Amino acid replacements in a minibinder against YbeY

The target was YbeY, an rRNA maturation RNase from Candidatus Chisholmbacteria. The site combined a partly hydrophobic face of β-strands with neighbouring helices and loops that carried both charged and nonpolar side chains.

Target sequence: MVKIVIRAEARFPVNRDRVRGAVGKVVDEYGVKEAVVNVIVVGKRQMAKLNRQWLGREGATDVLSFPLEDVESRESSQAGFVYPPDLPLMLGDVVVCWPEAIKQAAERNVLVDDEVAMLVEHGLRHLLGEHHD

Starting binder, 84 residues: DDEAARERLTERIVGSIPHYLEFLRARRRALESGSERDRADAERRFEAVRRILEEIIRDTRDPEQRAVLERRLEYLERYQRALR

Modelled complex:
Amino acid sequence: MVKIVIRAEARFPVNRDRVRGAVGKVVDEYGVKEAVVNVIVVGKRQMAKLNRQWLGREGATDVLSFPLEDVESRESSQAGFVYPPDLPLMLGDVVVCWPEAIKQAAERNVLVDDEVAMLVEHGLRHLLGEHHD
Amino acid sequence: DDEAARERLTERIVGSIPHYLEFLRARRRALESGSERDRADAERRFEAVRRILEEIIRDTRDPEQRAVLERRLEYLERYQRALR
Repeated sequence: MVKIVIRAEARFPVNRDRVRGAVGKVVDEYGVKEAVVNVIVVGKRQMAKLNRQWLGREGATDVLSFPLEDVESRESSQAGFVYPPDLPLMLGDVVVCWPEAIKQAAERNVLVDDEVAMLVEHGLRHLLGEHHD
Repeated sequence: DDEAARERLTERIVGSIPHYLEFLRARRRALESGSERDRADAERRFEAVRRILEEIIRDTRDPEQRAVLERRLEYLERYQRALR
């Protein structure tokens, strides 16, 4: 079972079902059967602080993902990896900036809910090792 | 102010992420170098992150979010145990 935990302040009216659907789509594509995915929605100030602290970059960005396990070290086939660990795979955190999502949704002429879903999918694919950079 | 408390807790949760990742980096350095200095650094960072997570967990009322944090703490402890 994949557990999806979403944290957002009340001022960020995240469509939780849309986010769960986005996560479900990606984990099914990768064949992940047991994992924990944590999605956190933040404002500009929190994202800018995080972006600077972790990447040394100024300003807020739209999404950041934080692998809490080294996926390459454990092989990307964790879904079939039985012996170690004896705990569900902790994929990591996907942190989405709500104000940046609104801005990007307007620029792309799409609904905010769809833009947030796309950012979550992107961040999660990054956690699963689809992108190397 | 109920909203303000939730916002402050979110800030603490998000703020803990770089500390956790800095520990993982320190742990990797210790594994690669084998030096006592690097192992001591990893131990110090482990204890700092452990304390931060324990404080956040204590203040987290949502069972789902608390479970995520508790599991993260358990992983942290396992990583450090494997280093020793």

The binder met the site with helices 1 and 3. All structures, and the direction of every change in binding, were computed and were not checked by measurement. Each mutant was built on the template, the best design so far, and its replacements were carried forward only if it became the new template. Residues below belong to the binder unless marked as the target's.

1. Predicted binding strength for the p.Thr10Arg, p.Tyr75Val mutant was far lower than for the template. Thr10 had hydrogen-bonded to target Arg7, while Tyr75 had lain against target Glu69, Leu87 and Met90 and bonded to the nearby loop backbone. The mutant could not be placed reliably, so its contacts offered no explanation.

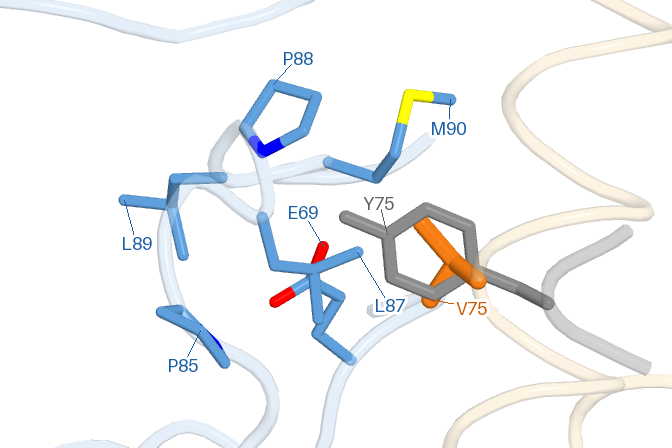
p.Tyr75Val near target Glu69, Leu87 and Met90, with the old side chain gray, the new one orange and target residues blue. These views use one predicted model apiece and draw its polar contacts as dashes; the text goes by what most predictions agree on, which may be fewer bonds.

2. Once p.Gln65Glu and p.Tyr75Leu were made, the modelled interaction was strengthened. On helix 3, Glu65 added a salt bridge to the existing contact with target Arg7. Leu75 gave up the tyrosine's hydrogen bonds but nestled among target Tyr83, Pro84, Leu87 and Met90. Either charge pairing or nonpolar fit could have helped, and this mutant became the template.

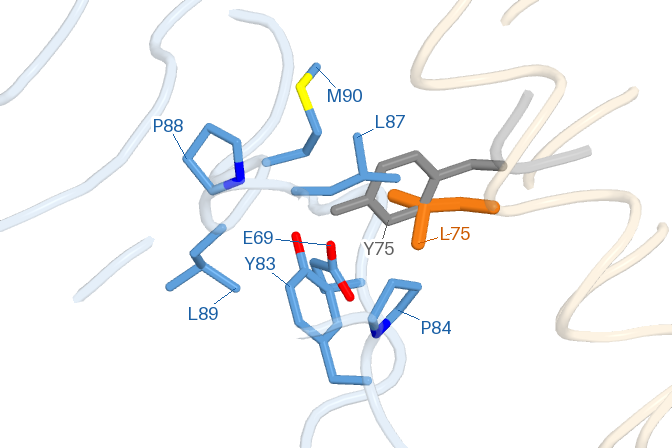
p.Tyr75Leu with target Tyr83, Pro84, Leu87 and Met90.

3. The p.Leu9Tyr, p.Leu75His, p.Arg78Asp mutant was predicted to perform far worse than the template. Tyr9 still met target Arg7. His75 hydrogen-bonded to target Glu69 but retained only target Met90 of the leucine's partners, and Asp78 lost the arginine's contacts with target Phe81 and Pro84. Poorer coverage of this hydrophobic loop probably contributed.

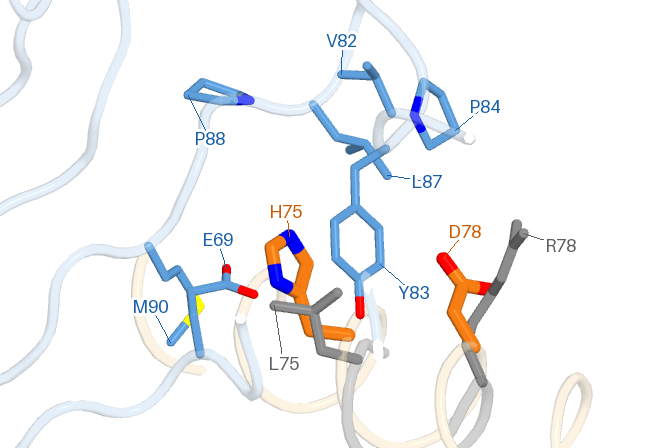
p.Leu75His and p.Arg78Asp with target Glu69, Pro84 and Met90.

4. For p.Glu22Asp with p.Val68Thr versus the template, the prediction was weaker binding. Position 22 went from no stable contact to grazing target Trp54. Val68 had rested on target strand residues Val5 and Asn38, which Thr68 only brushed. A hydroxyl in place of a methyl may have suited that surface poorly.

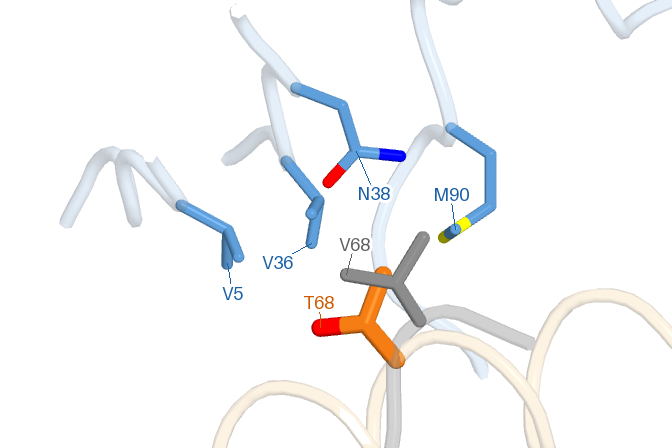
p.Val68Thr with target Val5, Val36, Asn38 and Met90.

5. Computed binding strength for the p.Ile17Phe, p.Leu21Ile mutant was higher than for the template. In the middle of helix 1, Phe17 kept target Phe66 and Asp93 and also reached target Ile40 and Val95, suggesting that the larger ring filled spare hydrophobic space. Ile21 stayed on target Trp54 and Phe66 while exchanging target Leu68 for Pro67. Both replacements entered the template, their contributions unseparated.

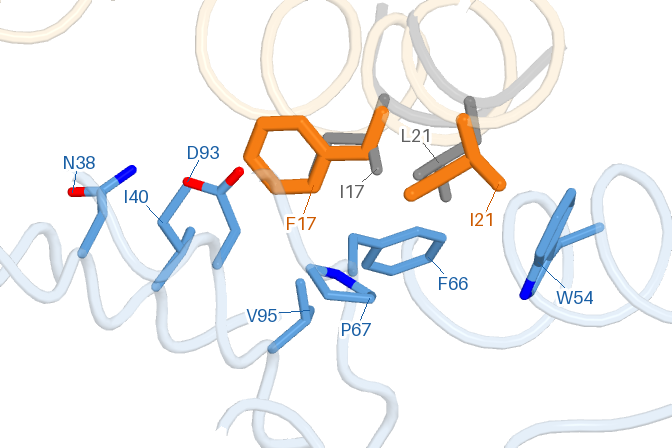
p.Ile17Phe and p.Leu21Ile with target Ile40, Trp54, Phe66 and Val95.

6. With p.Leu9Ile, p.Phe17Ile and p.Tyr20Glu in place, the predicted interaction was severely undermined. Ile9 barely reached target Arg7, and Ile17 held only target Phe66. Tyr20 had hydrogen-bonded to target Asp93 and the backbone of target Phe66, whereas Glu20 merely skimmed target Leu68. Removing both rings probably hollowed out the interface, and an acid near target Asp93 may have added repulsion.

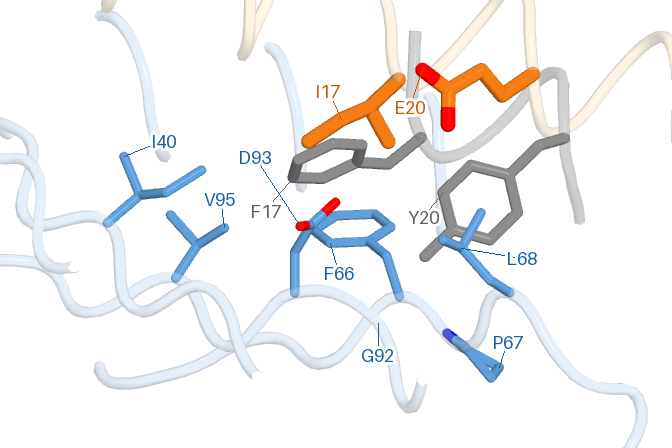
p.Phe17Ile and p.Tyr20Glu with target Ile40, Phe66, Leu68 and Asp93.

7. The p.Arg6Gln, p.Leu31Arg, p.Arg72Lys mutant performed better than the template in the predictions. Gln6 kept a backbone hydrogen bond to target Arg7 and added a side-chain one, plausibly also relieving repulsion between the arginines. Arg31 reached target Ala79, which the leucine had not, and Lys72 preserved the salt bridge to target Asp93. All three passed together into the new template.

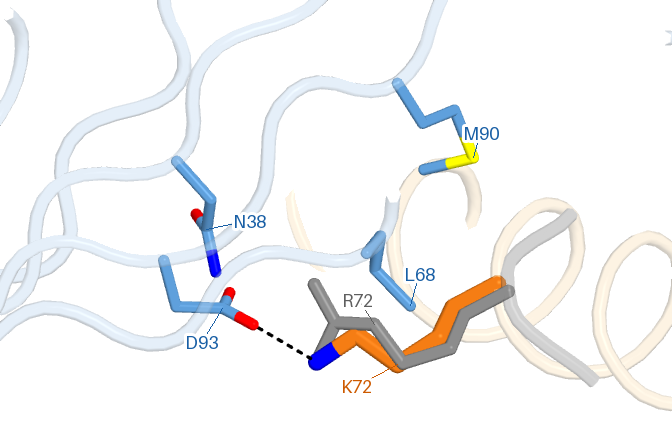
p.Arg72Lys with target Leu68 and Asp93.

8. Set against the template, p.Ile21Val with p.Arg27Thr and p.Arg78Lys gave about equivalent predicted binding. Val21 still covered target Trp54 and Phe66, though not Pro67. The salt bridges from Arg27 to target Asp70 and from Arg78 to target Asp86 disappeared, suggesting that these pairs contributed little.

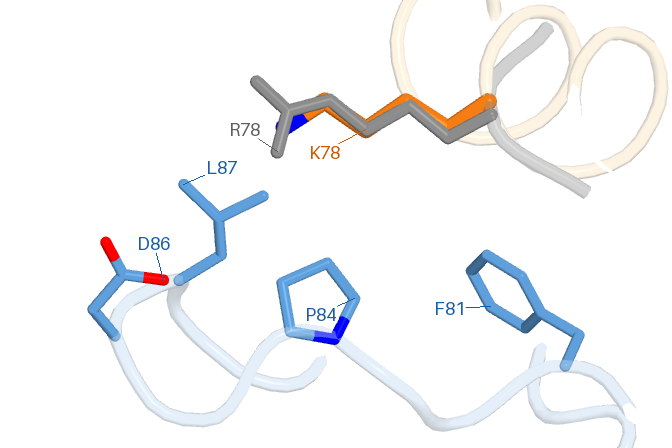
p.Arg78Lys with target Pro84, Asp86 and Leu87.

9. Modelled binding strength for the p.Pro18Val, p.Glu22Arg, p.Arg78Val mutant seemed level with the template. Val18 kept target Gln53 and Trp54 but lost target Leu50 and Phe66, and Val78 retained only target Pro84. Arg22 formed a new hydrogen bond to the backbone of target Gln53, which may have offset those losses.

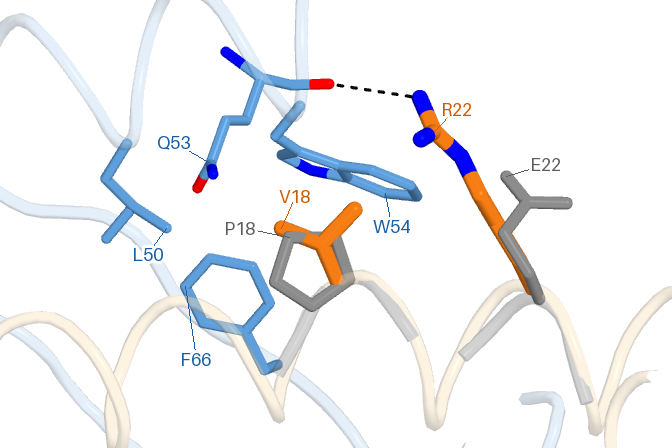
p.Pro18Val and p.Glu22Arg with target Leu50, Gln53, Trp54 and Phe66.

10. Once p.Glu11Gln and p.Val14Leu were made, the computed interaction was greatly weakened. Neutral Gln11 lost the salt bridge to target Arg45. Val14 had fitted among target Ile40, Leu50 and Val95, whereas Leu14 met target Ile40, Val42 and Gln46 in a shifted pose that also lacked Glu7's salt bridges. Extra bulk, lost charge or both could have been responsible.

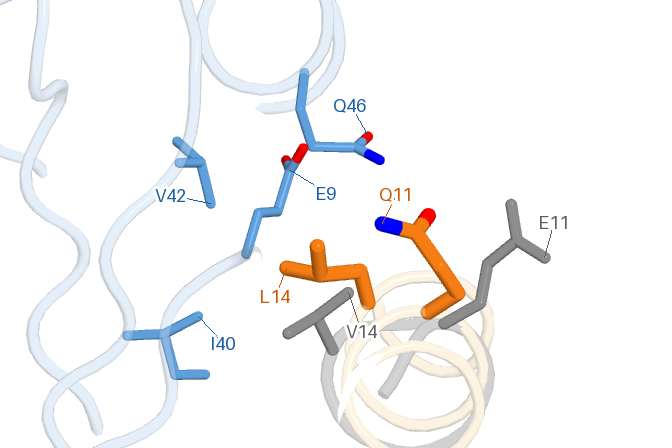
p.Val14Leu and p.Glu11Gln with target Ile40, Val42 and Gln46, the old binder overlaid on the new pose.

11. The p.Lys72Tyr, p.Glu74Asp mutant was predicted to fare much worse than the template. Tyr72 replaced the salt bridge to target Asp93 with a hydrogen bond and leaned on target Val36 and Met90, while the shorter Asp74 lost target Leu87. The binder shifted, perhaps because a rigid, neutral ring substituted poorly for a flexible cation.

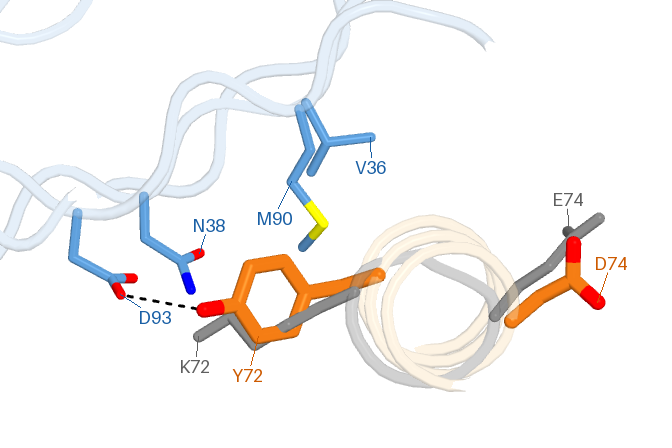
p.Lys72Tyr and p.Glu74Asp with target Val36, Met90 and Asp93, the old binder overlaid on the new pose.

12. For p.Thr10Trp with p.Tyr20Trp versus the template, predicted binding was far weaker. Trp10 spread onto target Ile40 and Val42 but lacked the threonine's hydrogen bonds to target Arg7 and Glu9. Trp20 touched only target Leu68, losing the tyrosine's bonds to target Phe66 and Asp93. Larger rings apparently could not compensate for well-placed hydroxyls.

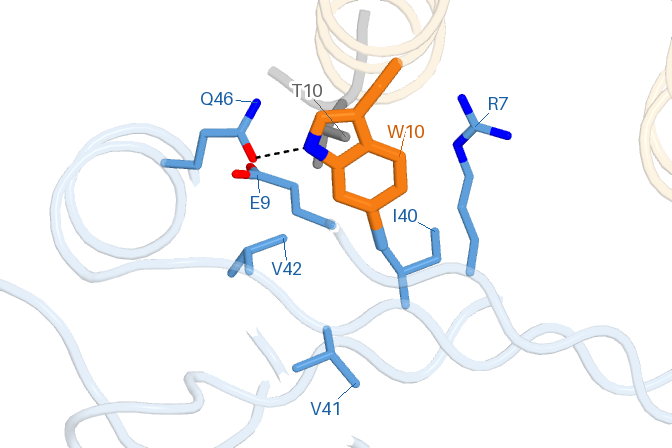
p.Thr10Trp with target Arg7, Glu9, Ile40 and Val42.

13. Expected binding strength for the p.Arg28Ile, p.Glu32Asp, p.Arg78Phe mutant was about that of the template. Ile28 gave up salt bridges to target Asp70 and Glu72, and position 32 made no lasting contact in either form. Phe78 exchanged the bridge to target Asp86 for packing along target Val82, Tyr83 and Pro84. These peripheral charges seemed replaceable.

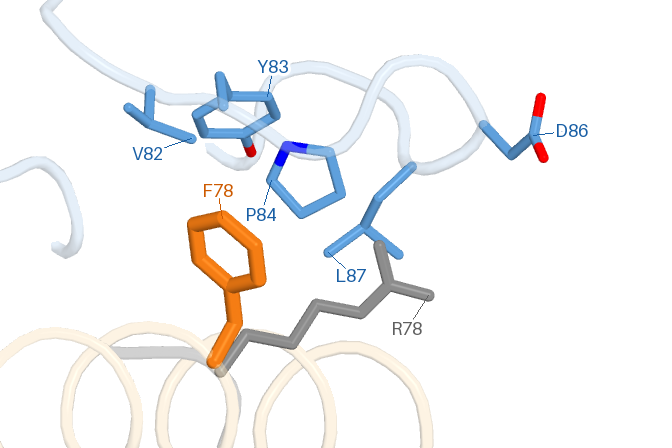
p.Arg78Phe with target Val82, Tyr83, Pro84 and Asp86.

14. After p.Leu9Glu and p.Ile21Val, the modelled interaction was undermined. Val21 kept the isoleucine's partners and had been tolerated in mutant 8, so suspicion fell on Glu9. It added a salt bridge to target Arg7, but Gln6 lost its side-chain hydrogen bond to the same residue. The new pair may have disturbed an existing network.

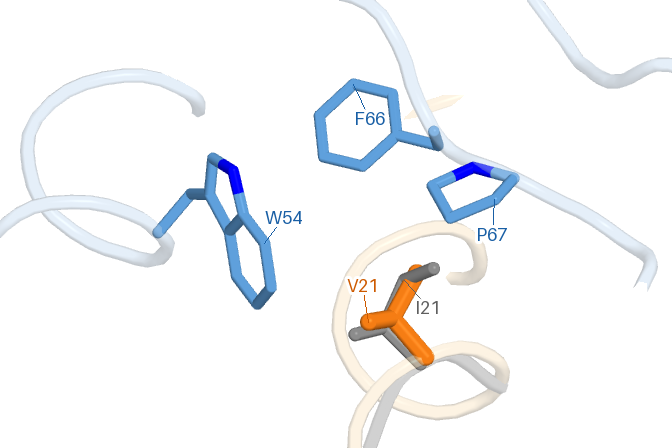
p.Ile21Val with target Trp54, Phe66 and Pro67.

15. The p.Arg31Leu, p.Arg78Ser mutant was computed to perform on par with the template. Leu31 lost contact with target Ala79, and Ser78 kept target Pro84 but not Asp86 or Leu87. This suggested that the gain in mutant 7 owed more to position 6 or 72 than to Arg31.

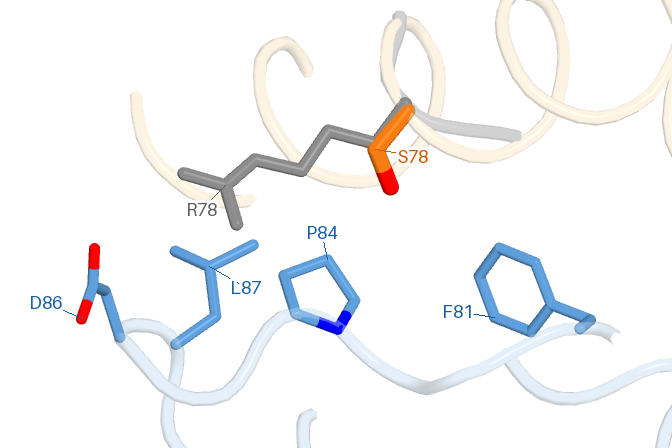
p.Arg78Ser with target Pro84, Asp86 and Leu87.

16. Compared with the template, p.Glu7Asp with p.Ile21Glu gave far weaker predicted binding. Glu7 had bridged to target Arg11 and Arg45, whereas the shorter Asp7 paired with neither and sat near the like charge of target Glu9. Glu21 remained against target Trp54 and Phe66, placing a carboxylate on an aromatic surface. Either change could have been costly.

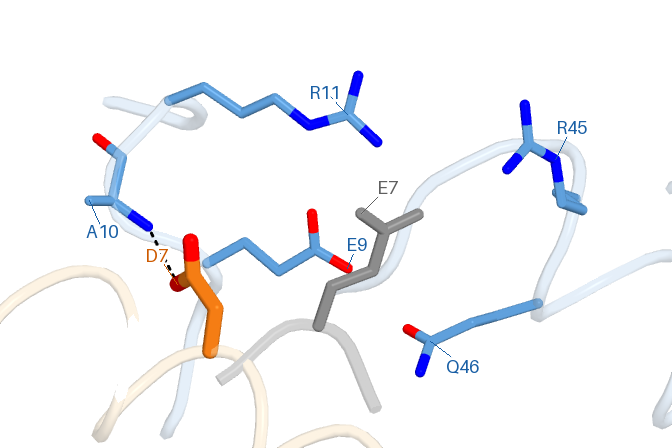
p.Glu7Asp with target Glu9, Arg11 and Arg45.

17. Predicted binding strength for the p.Thr10Phe, p.Glu11Gln mutant fell far below the template's. Phe10 lay across target Arg7, Ala8, Glu9 and Ile40 without the threonine's hydrogen bonds, and Gln11 traded the bridge to target Arg45 for a hydrogen bond to target Gln46. The pose moved, as in mutant 10, which shared p.Glu11Gln, so the ring alone could not be blamed.

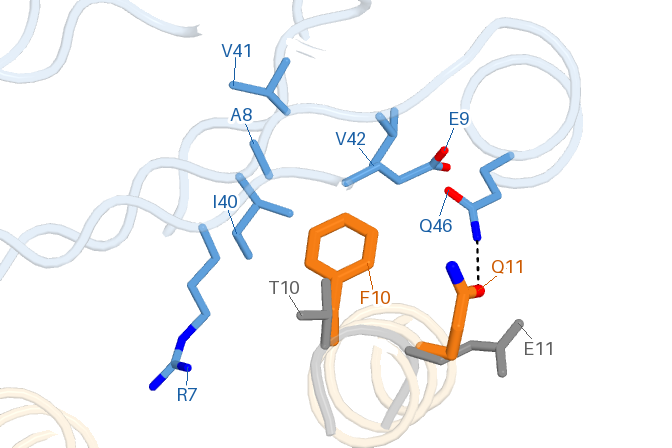
p.Thr10Phe and p.Glu11Gln with target Arg7, Glu9 and Gln46, the old binder overlaid on the new pose.

18. Once p.Thr10Ile and p.Glu65Tyr were made, the computed interaction was weakened. Ile10 touched target Ala8 and Glu9 but had no hydroxyl to bond with. Tyr65 rested on target Val5 and Arg7 without the glutamate's salt bridge. Asp62 paired with target Arg7 instead, apparently too little compensation, as Gln6 also lost its hydrogen bonds there.

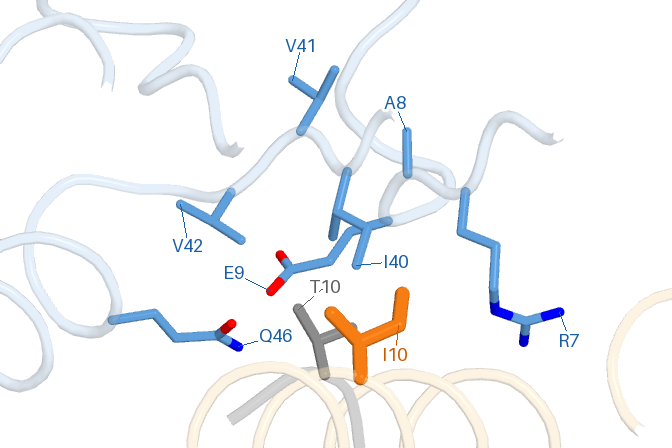
p.Thr10Ile with target Arg7, Ala8 and Glu9.

The best design overall was mutant 7, predicted to bind far better than the starting binder. It carried p.Arg6Gln, p.Ile17Phe, p.Leu21Ile, p.Leu31Arg, p.Gln65Glu, p.Arg72Lys and p.Tyr75Leu.

Final sequence: DDEAAQERLTERIVGSFPHYIEFLRARRRARESGSERDRADAERRFEAVRRILEEIIRDTRDPEERAVLERKLELLERYQRALR

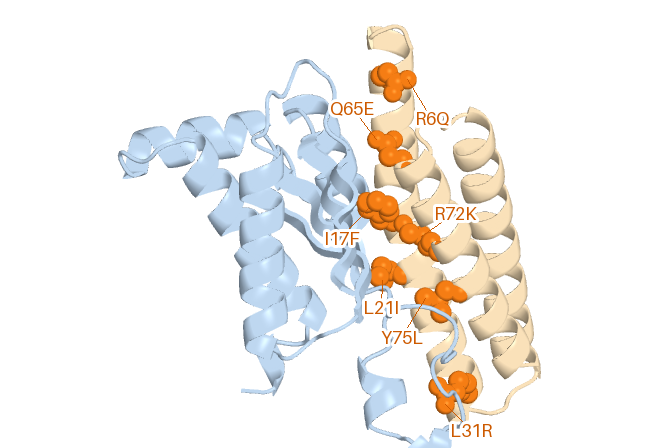
The final complex, with the target pale blue, the binder pale orange and side chains differing from the start as orange spheres.

Because replacements always came in groups, preferences at single positions remained inferences. The predictions favored a hydrophobic core on helix 1: compact Val14 and aromatic Phe17 over target Ile40 and Val95, Tyr20 bonding to target Phe66 and Asp93, and isoleucine or valine at position 21 against target Trp54. On helix 3, they favored nonpolar Val68 on the strands, Leu75 against target Leu87 and Met90, and a cation at position 72 facing target Asp93.

Beside this core, they favored a closely fitted polar network, with Gln6, Thr10 and Glu65 around target Arg7, nonpolar Leu9 alongside, and glutamates at positions 7 and 11 reaching target Arg45. Positions 27, 28, 31 and especially 78 were more permissive, although aspartate at 78 appeared in a much poorer mutant. The predictions disfavored designs that put bulk in place of Thr10, enlarged Val14, shortened Glu7, neutralized Glu11 or Lys72, or introduced acids at positions 9, 20 or 21.